# A Histidine Between Two Glycines: Designing a Binder for an AIG2-like Domain

## The site and the starting design

The most distinctive feature of this site is a histidine flanked by glycines in an exposed loop of the target. Beside it lies a strand surface that is mostly nonpolar, with valine, cysteine and proline side chains and a threonine that can hydrogen-bond. The target is a gamma-glutamylcyclotransferase AIG2-like domain-containing protein from a Planctomycetia bacterium, and the sequence shown may be one domain of it. The binder is a small helical protein of 94 residues. Every structure and every binding effect described here is computed; none has been measured.

Target sequence: MPAPPRHLFVYGTLRPALASGESRRLIHGLHVTGNATVPGRLYDLGDYPGLTAGHGLVHGDVLEIDQPERLTALDAYEECGGPQPLFYREQAVATFPDGQCLPVWIYRYGQSIQNAQLLPHGDYARQWKAARG

Starting design: SLEEKLEGLREAREIVEKYEKEDEEIVGNEPLDLEVLRFIHKIILLAEDDEEAFNELVEIRVMVAKGEVKTLKEAGEKLRGIVEYLIEKAEAQQ

The predicted pose of the binder on its target:
Amino acid sequence: MPAPPRHLFVYGTLRPALASGESRRLIHGLHVTGNATVPGRLYDLGDYPGLTAGHGLVHGDVLEIDQPERLTALDAYEECGGPQPLFYREQAVATFPDGQCLPVWIYRYGQSIQNAQLLPHGDYARQWKAARG
Amino acid sequence: SLEEKLEGLREAREIVEKYEKEDEEIVGNEPLDLEVLRFIHKIILLAEDDEEAFNELVEIRVMVAKGEVKTLKEAGEKLRGIVEYLIEKAEAQQ
Repeated sequence: MPAPPRHLFVYGTLRPALASGESRRLIHGLHVTGNATVPGRLYDLGDYPGLTAGHGLVHGDVLEIDQPERLTALDAYEECGGPQPLFYREQAVATFPDGQCLPVWIYRYGQSIQNAQLLPHGDYARQWKAARG
Repeated sequence: SLEEKLEGLREAREIVEKYEKEDEEIVGNEPLDLEVLRFIHKIILLAEDDEEAFNELVEIRVMVAKGEVKTLKEAGEKLRGIVEYLIEKAEAQQ
């Protein structure tokens, strides 16, 4: 039986360059393995992005999880509990620019994307920069 | 190019055929596990213009990472039909 992933792929407000306030505190001290992609679709939900399964690539960063308690705090931040989870923590495979790959956790958006804007480039940093620019 | 895509897909078919002859365990063999994940990624890149094939390949890749596909033979068996389909589609476009 393979061990669960020891890494987390972040694509939105938990990305080190985008994190502020609580999100910065949640990822504080975690080693950044590098930039990577995972397959999927990325939507702009106003205050944060959401990743869904589907045809496309999503850009983000891979963080090394230091202790299991870190994931507990991150799950709470992502509202993974309750009857209508905002996000689900799921396994995926991240691919780095050199072609190496790594099993990771991701937070998949768990609500309707009916009214959300698809980000065809799959990179929330571009969207975030454009909104501030 | 279409020629490069066909060459890559035919090479992938050869690797799939080798996998189908092997009972080697992927689970518990991290170097082999990562090799299989990288191999499937190369096929995914060759399937970027076919949404259904892309999504199926991604699903298989995740199954390998989760240990649900245990041997090279199992991986090859899951990949065979998709690779053959992609080759036939590309040949029809020549």

In the model, two binder helices do most of the work. From helix 2, Leu37 lies against the target's Val93 and Cys101, and His41 against Thr95. From helix 3, Glu51, Phe54 and Asn55 gather around the target's His55 loop, with Phe54 and Val58 also covering Pro39. Further along that helix, Arg61 meets Val93 and hydrogen-bonds to Thr95, and Lys66 rests on Gln91. The backbone of the binder's Glu48 adds a hydrogen bond to His55.

## The strand surface: Val93, Cys101 and Pro103

The first substitution is Ala65Glu, in helix 3 of the binder. It is predicted to be severely damaging, so the starting design remains the best design so far. Ala65 only grazes the target's Pro2, Val93 and Pro103. With glutamate there, the model no longer places the binder at the site with any certainty. A likely reason is that a longer, charged side chain suits these nonpolar neighbors poorly.

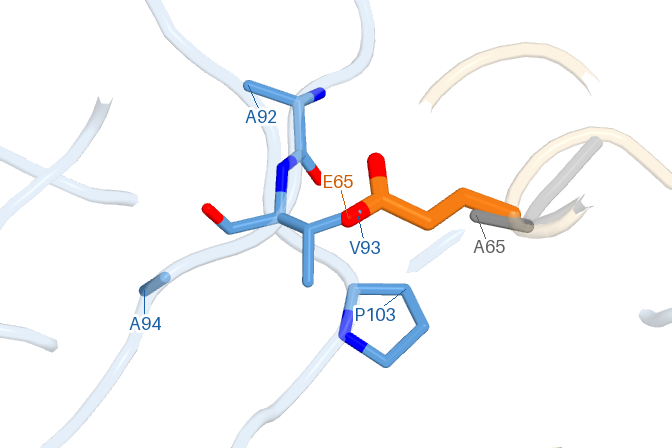
Ala65Glu laid onto the earlier design's pose, with the old side chain gray, the new one orange, and the target's Ala92, Val93, Ala94 and Pro103 blue. Here and below, any dashes link polar atoms that lie close in one sampled model; the discussion ignores those that don't recur across predictions.

Leu37Tyr changes helix 2, at the residue lying against the target's Val93 and Cys101. This design is expected to be a far weaker binder than the best design so far and is not kept. The tyrosine leaves no dependable placement from which to read new contacts. Tyrosine is larger than leucine and carries a polar hydroxyl, and either property could plausibly disturb this contact.

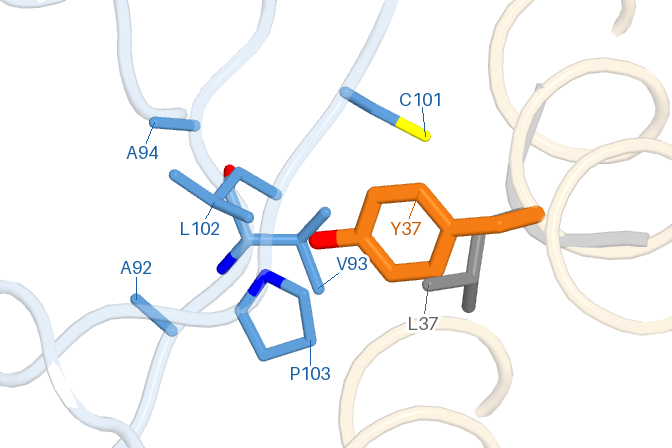
Leu37Tyr laid onto the earlier design's pose, with the target's Ala92, Val93, Ala94, Cys101, Leu102 and Pro103.

## The strand edge: Thr95, Gly99 and Gln100

Arg38Lys swaps one positively charged side chain for another in helix 2. Predicted binding is improved, and lysine is carried forward in the new best design so far. The local contacts hardly differ: arginine and lysine both make only light contact with the target's Gly99, Gln100 and Cys101. Elsewhere, the side chain of the binder's Asn55 loses its hydrogen bond to the backbone of His55. Nothing in these contacts accounts for the gain.

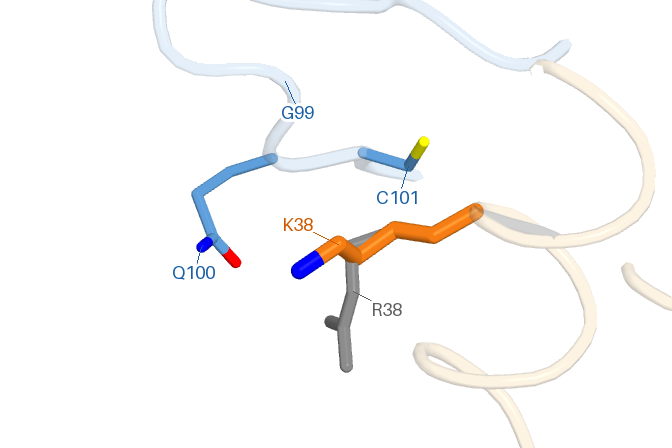
Arg38Lys beside the target's Gly99, Gln100 and Cys101.

The next design combines Arg61Leu in helix 3 with Tyr85His in helix 4. Together they are predicted to stabilize the complex relative to the best design so far, and both are carried forward. Arg61 lay against the target's Val93 and hydrogen-bonded to Thr95; Leu61 keeps the first contact and gives up the second. The binder's His41 now hydrogen-bonds to Thr95, which may offset that loss. Residue 85 has no steady contact with the target before or after, but since the two changes came together, the benefit cannot be assigned to either.

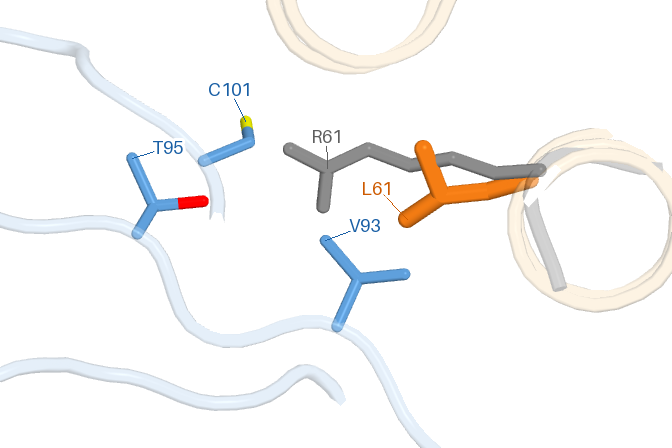
Arg61Leu beside the target's Val93, Thr95 and Cys101.

## The histidine loop and Pro39

Phe54Tyr adds a hydroxyl to an aromatic ring in helix 3. The substitution is predicted to be highly damaging, and phenylalanine stays in the best design so far. Phe54 sits against the target's Pro39, His55 and Gly56, bridging strand and loop. Once it is tyrosine, the modelled placement becomes unreliable. The ring itself is retained, so the added polar group is the likeliest source of trouble.

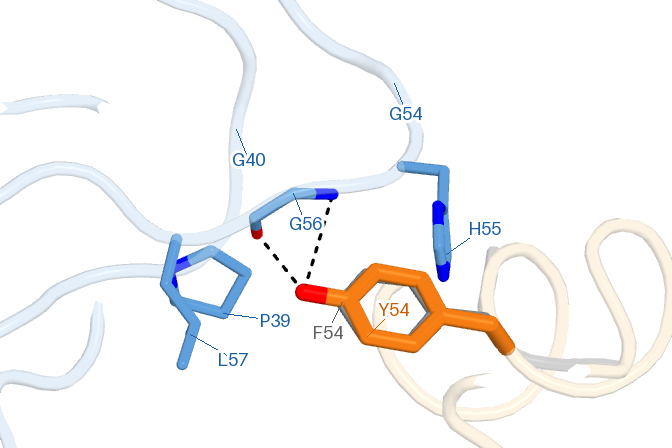
Phe54Tyr beside the target's Pro39, Gly40, Gly54, His55, Gly56 and Leu57.

Glu51Leu, one helical turn before Phe54, replaces a charged side chain with a nonpolar one. This too is predicted to destabilize the complex strongly compared with the best design so far, and it is dropped. Glu51 lies against the target's His55, whereas the leucine version gives no pose that can be trusted. Histidine is polar, so it may be better served by a neighbor with a polar end than by a purely nonpolar one.

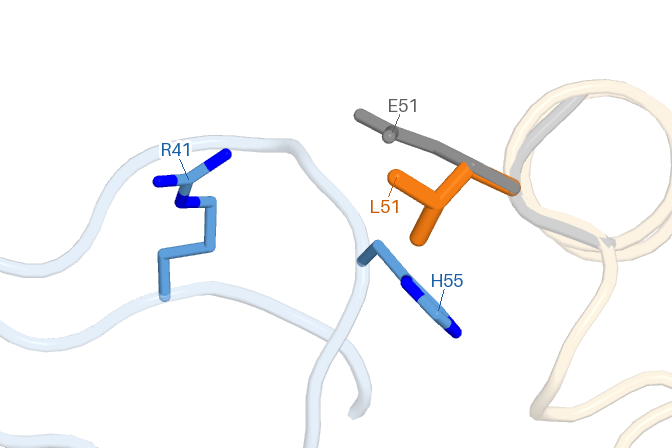
Glu51Leu laid onto the earlier design's pose, with the target's Arg41 and His55.

## Val93 and Pro103 again

Leu61Gln returns to the helix 3 position that had become leucine. The result is expected to be a stronger binder than the best design so far, and glutamine is carried forward. Leucine and glutamine both rest on the target's Val93, and no other contact is seen to change. This substitution stands alone, so the predicted gain belongs to it, but the contacts do not show where it comes from.

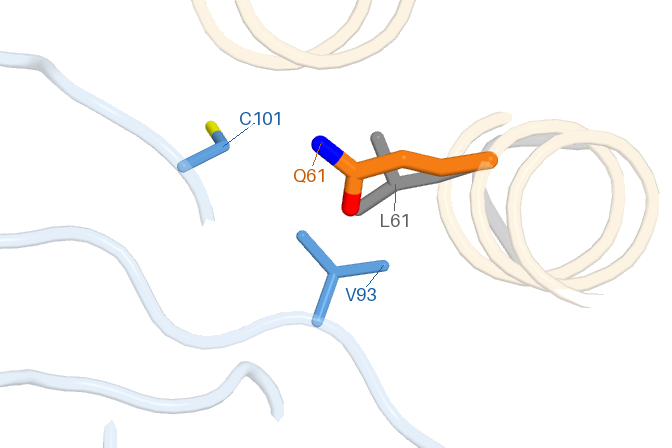
Leu61Gln beside the target's Val93 and Cys101.

Ala65Ser makes a small change in helix 3, adding one hydroxyl. It is predicted to be tolerated, with binding about equal to that of the best design so far, which keeps its alanine. By this stage Ala65 lies against the target's Pro103, and serine does the same. Serine is nearly as small as alanine, which probably explains why so little changes.

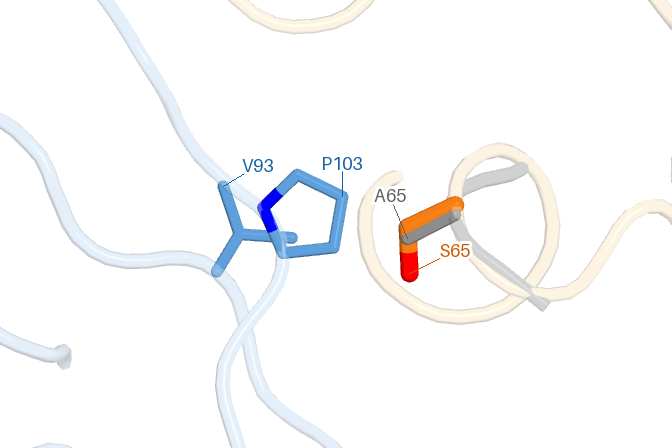
Ala65Ser beside the target's Val93 and Pro103.

## Phe54 over the loop

Phe54Ala removes the aromatic ring that covers the target's Pro39, His55 and Gly56. Predicted binding is greatly reduced relative to the best design so far, and the substitution is not kept. Alanine reaches no target residue steadily, and the binder's Glu51 loses its contact with His55 as well. The side chain of Asn55 gains a hydrogen bond to the backbone of Gly54, yet this does not rescue the design. The missing nonpolar bulk is the plain inference.

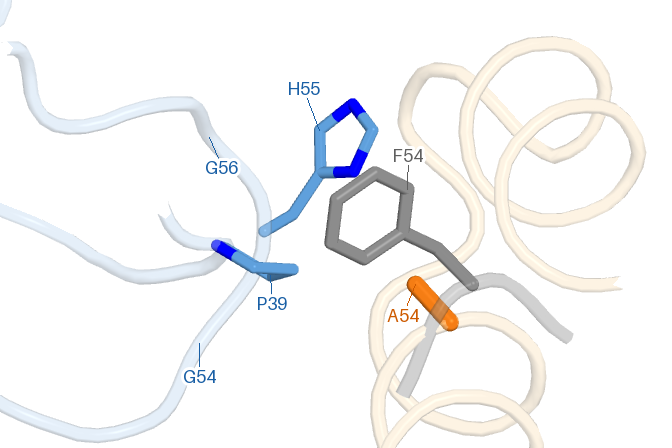
Phe54Ala beside the target's Pro39, Gly54, His55 and Gly56.

## Leu37 and its neighbors on the strands

Leu37Phe and Ala65Val are made together, enlarging a side chain on each of the two main helices. The pair is predicted to be damaging, and the best design so far stands. Phe37 meets the same target residues as Leu37 did: Val93, Cys101 and Pro103. Val65, however, shifts from Pro103 to Gln91, while the binder's Val27 gains contact with Pro2. The added bulk may fit poorly at one or both positions, but the pair does not reveal which.

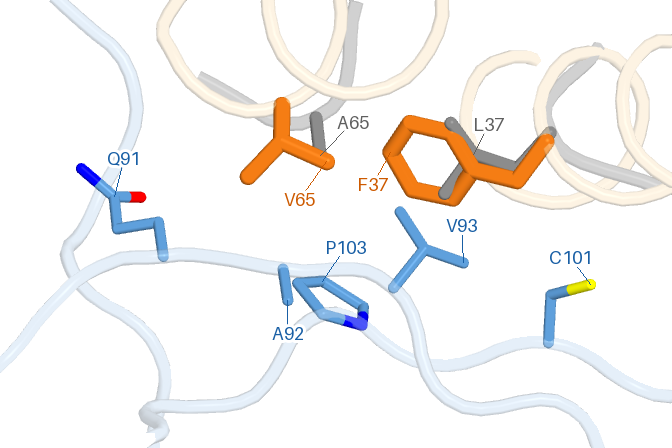
Leu37Phe and Ala65Val beside the target's Gln91, Ala92, Val93, Cys101 and Pro103.

Leu37Asn tests the same helix 2 position with a polar side chain. This design is expected to be a weaker binder than the best design so far, and leucine is retained. Asparagine keeps contact with the target's Cys101 but loses Val93 and Pro103. Its polar amide is probably a poor match for those two nonpolar residues.

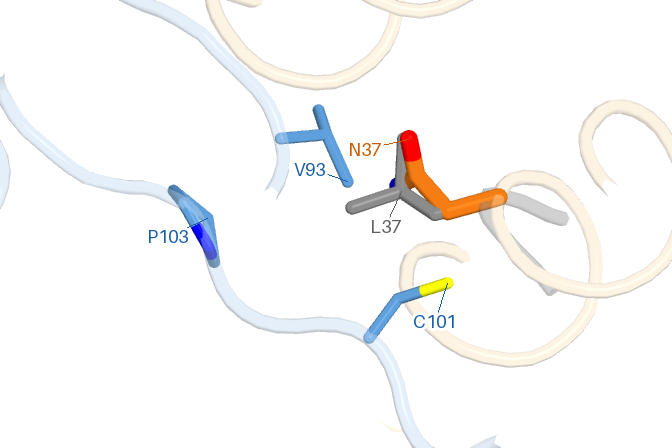
Leu37Asn beside the target's Val93, Cys101 and Pro103.

## The loop beside Asn55

Asn55Asp exchanges a neutral amide for a negative charge in helix 3. Predicted binding is essentially unchanged from the best design so far, which keeps asparagine. Asn55 lies against the target's Gly54; Asp55 makes only slight contact with Gly54 and His55. Since weakening this contact costs almost nothing in the prediction, the position probably contributes little through its side chain.

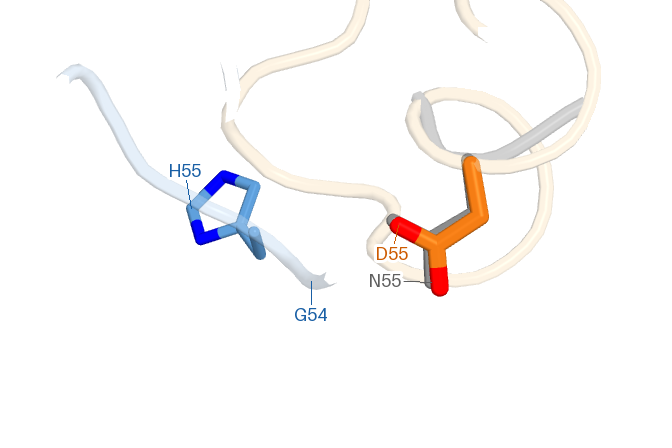
Asn55Asp beside the target's Gly54 and His55.

## Pro39, Val93 and Pro2

Gln61Met in helix 3 is paired with Gly67Glu in the loop that follows. The combination is predicted to destabilize the complex, so neither change enters the best design so far. Met61 keeps the contact with the target's Val93 and adds Pro39, while Glu67 settles against Pro2, which Gly67 had merely brushed. The modelled contacts grow, yet the prediction worsens. They do not explain why, nor can the cost be divided between the two substitutions.

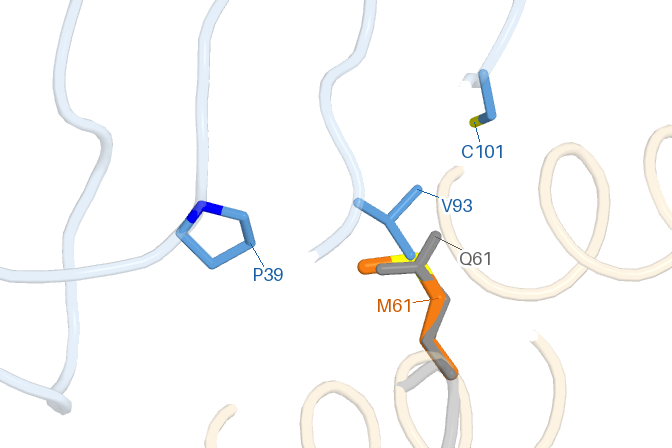
Gln61Met beside the target's Pro39, Val93 and Cys101.

## Phe54 once more

Phe54Met puts a flexible nonpolar side chain where the ring had been. The change is predicted to be very damaging compared with the best design so far, and phenylalanine remains. Met54 still touches the target's His55 but no longer covers Pro39 or Gly56. Being nonpolar is evidently not enough in the model; the broad, flat aromatic ring seems to matter.

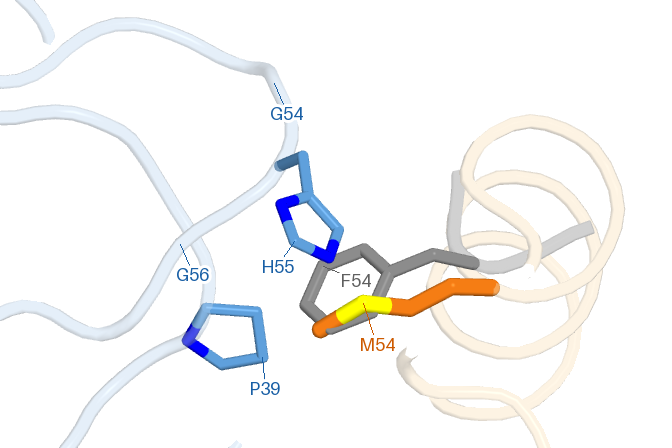
Phe54Met beside the target's Pro39, Gly54, His55 and Gly56.

## The turn from Gly99 to Cys101

Lys38Glu in helix 2, which reverses a charge, is combined with Gln93Glu in helix 4. Predicted binding is unchanged overall, and the best design so far keeps lysine and glutamine. Lys38 rests on the target's Gly99. Glu38 instead lies against Gln100 and Cys101, and its side chain hydrogen-bonds to the backbone of Cys101. The binder's Asn55 also regains a side-chain hydrogen bond to the backbone of His55, while residue 93 makes no steady target contact in either version. Why these added bonds bring no predicted gain is not clear from the contacts.

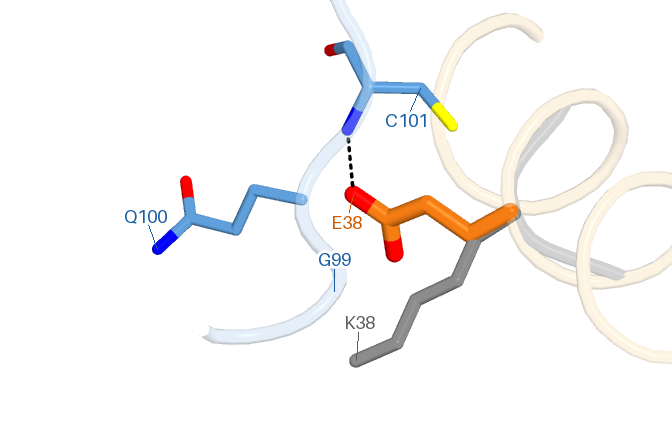
Lys38Glu beside the target's Gly99, Gln100 and Cys101.

## Thr95 and its partners

Val27Pro, in a binder loop, is joined with Gln61Arg in helix 3. Together they are predicted to be strongly damaging, and the best design so far is left as it was. Pro27 loses the light contact Val27 had with the target's Pro2. Arg61 stays against Val93 and hydrogen-bonds to Thr95, but His41 gives up its own bond to that threonine. Leu37 also leaves Pro103, and Lys38 leaves Gly99. These losses are in keeping with a disturbed helix 2, although the pair does not show which substitution is responsible.

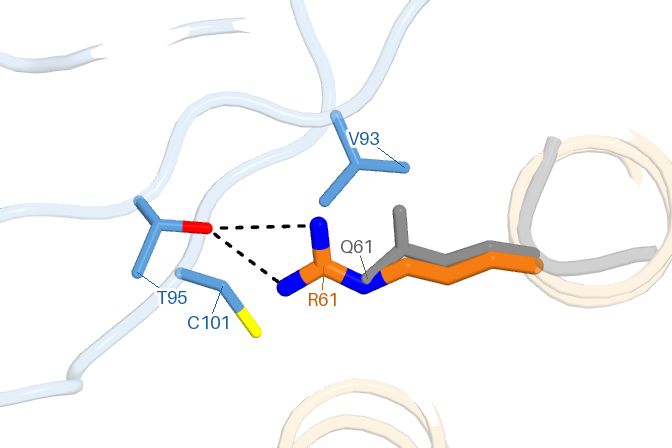
Gln61Arg beside the target's Val93, Thr95 and Cys101.

## Glu51 and the histidine

Glu51Arg reverses the charge next to the target's histidine. The substitution is predicted to be tolerated, performing about as well as the best design so far, which keeps glutamate. Both side chains lie against the target's His55. That similarity suggests that a long side chain with a polar end matters more here than the sign of its charge.

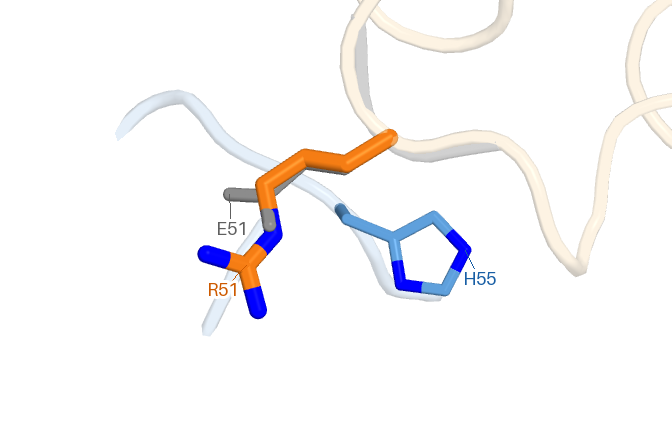
Glu51Arg beside the target's His55.

## The best design overall

The best design overall is the one reached with Leu61Gln. It differs from the starting design by Arg38Lys, Arg61Gln and Tyr85His, and its predicted binding is much improved over that start.

Best design: SLEEKLEGLREAREIVEKYEKEDEEIVGNEPLDLEVLKFIHKIILLAEDDEEAFNELVEIQVMVAKGEVKTLKEAGEKLRGIVEHLIEKAEAQQ

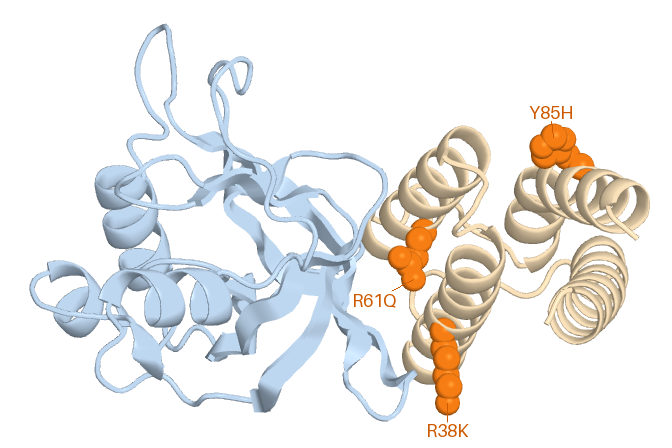
The whole final complex, with the target pale blue, the binder pale orange, and the side chains that differ from the start shown as orange spheres.

## What this target wants from a binder

The predictions favor a phenylalanine at binder position 54, covering the target's Pro39, His55 and Gly56. Tyrosine, alanine and methionine were each tried there alone, and each carried a large predicted cost. Nonpolar character, an aromatic ring and the absence of a hydroxyl all appear to count.

Position 37 favors leucine against the target's Val93, Cys101 and Pro103. Tyrosine and asparagine were both predicted to be worse on their own; phenylalanine was worse only in company with Ala65Val, so its own effect remains open. Nearby, position 65 favors something small. Alanine and serine perform alike, glutamate is best avoided, and valine is in doubt for the same reason as phenylalanine.

Facing the target's His55, position 51 accepts glutamate or arginine but not leucine, which points to a polar end. Position 55 is more forgiving, with asparagine and aspartate about equal.

At position 61, against Val93, glutamine is favored over leucine in a direct comparison. Arginine and methionine appeared only in designs with other changes, so the case against them is weaker. Position 38 favored lysine over arginine, and glutamate made no difference when paired with Gln93Glu.

His41, bonded to Thr95, the backbone of Glu48, bonded to His55, Val58 on Pro39 and Lys66 on Gln91 complete the modelled interface. None of these was substituted, so their importance is inferred from contacts alone. Above all, the predictions advise against trading a well-fitted nonpolar side chain for a polar one, and against judging a design by added contacts alone.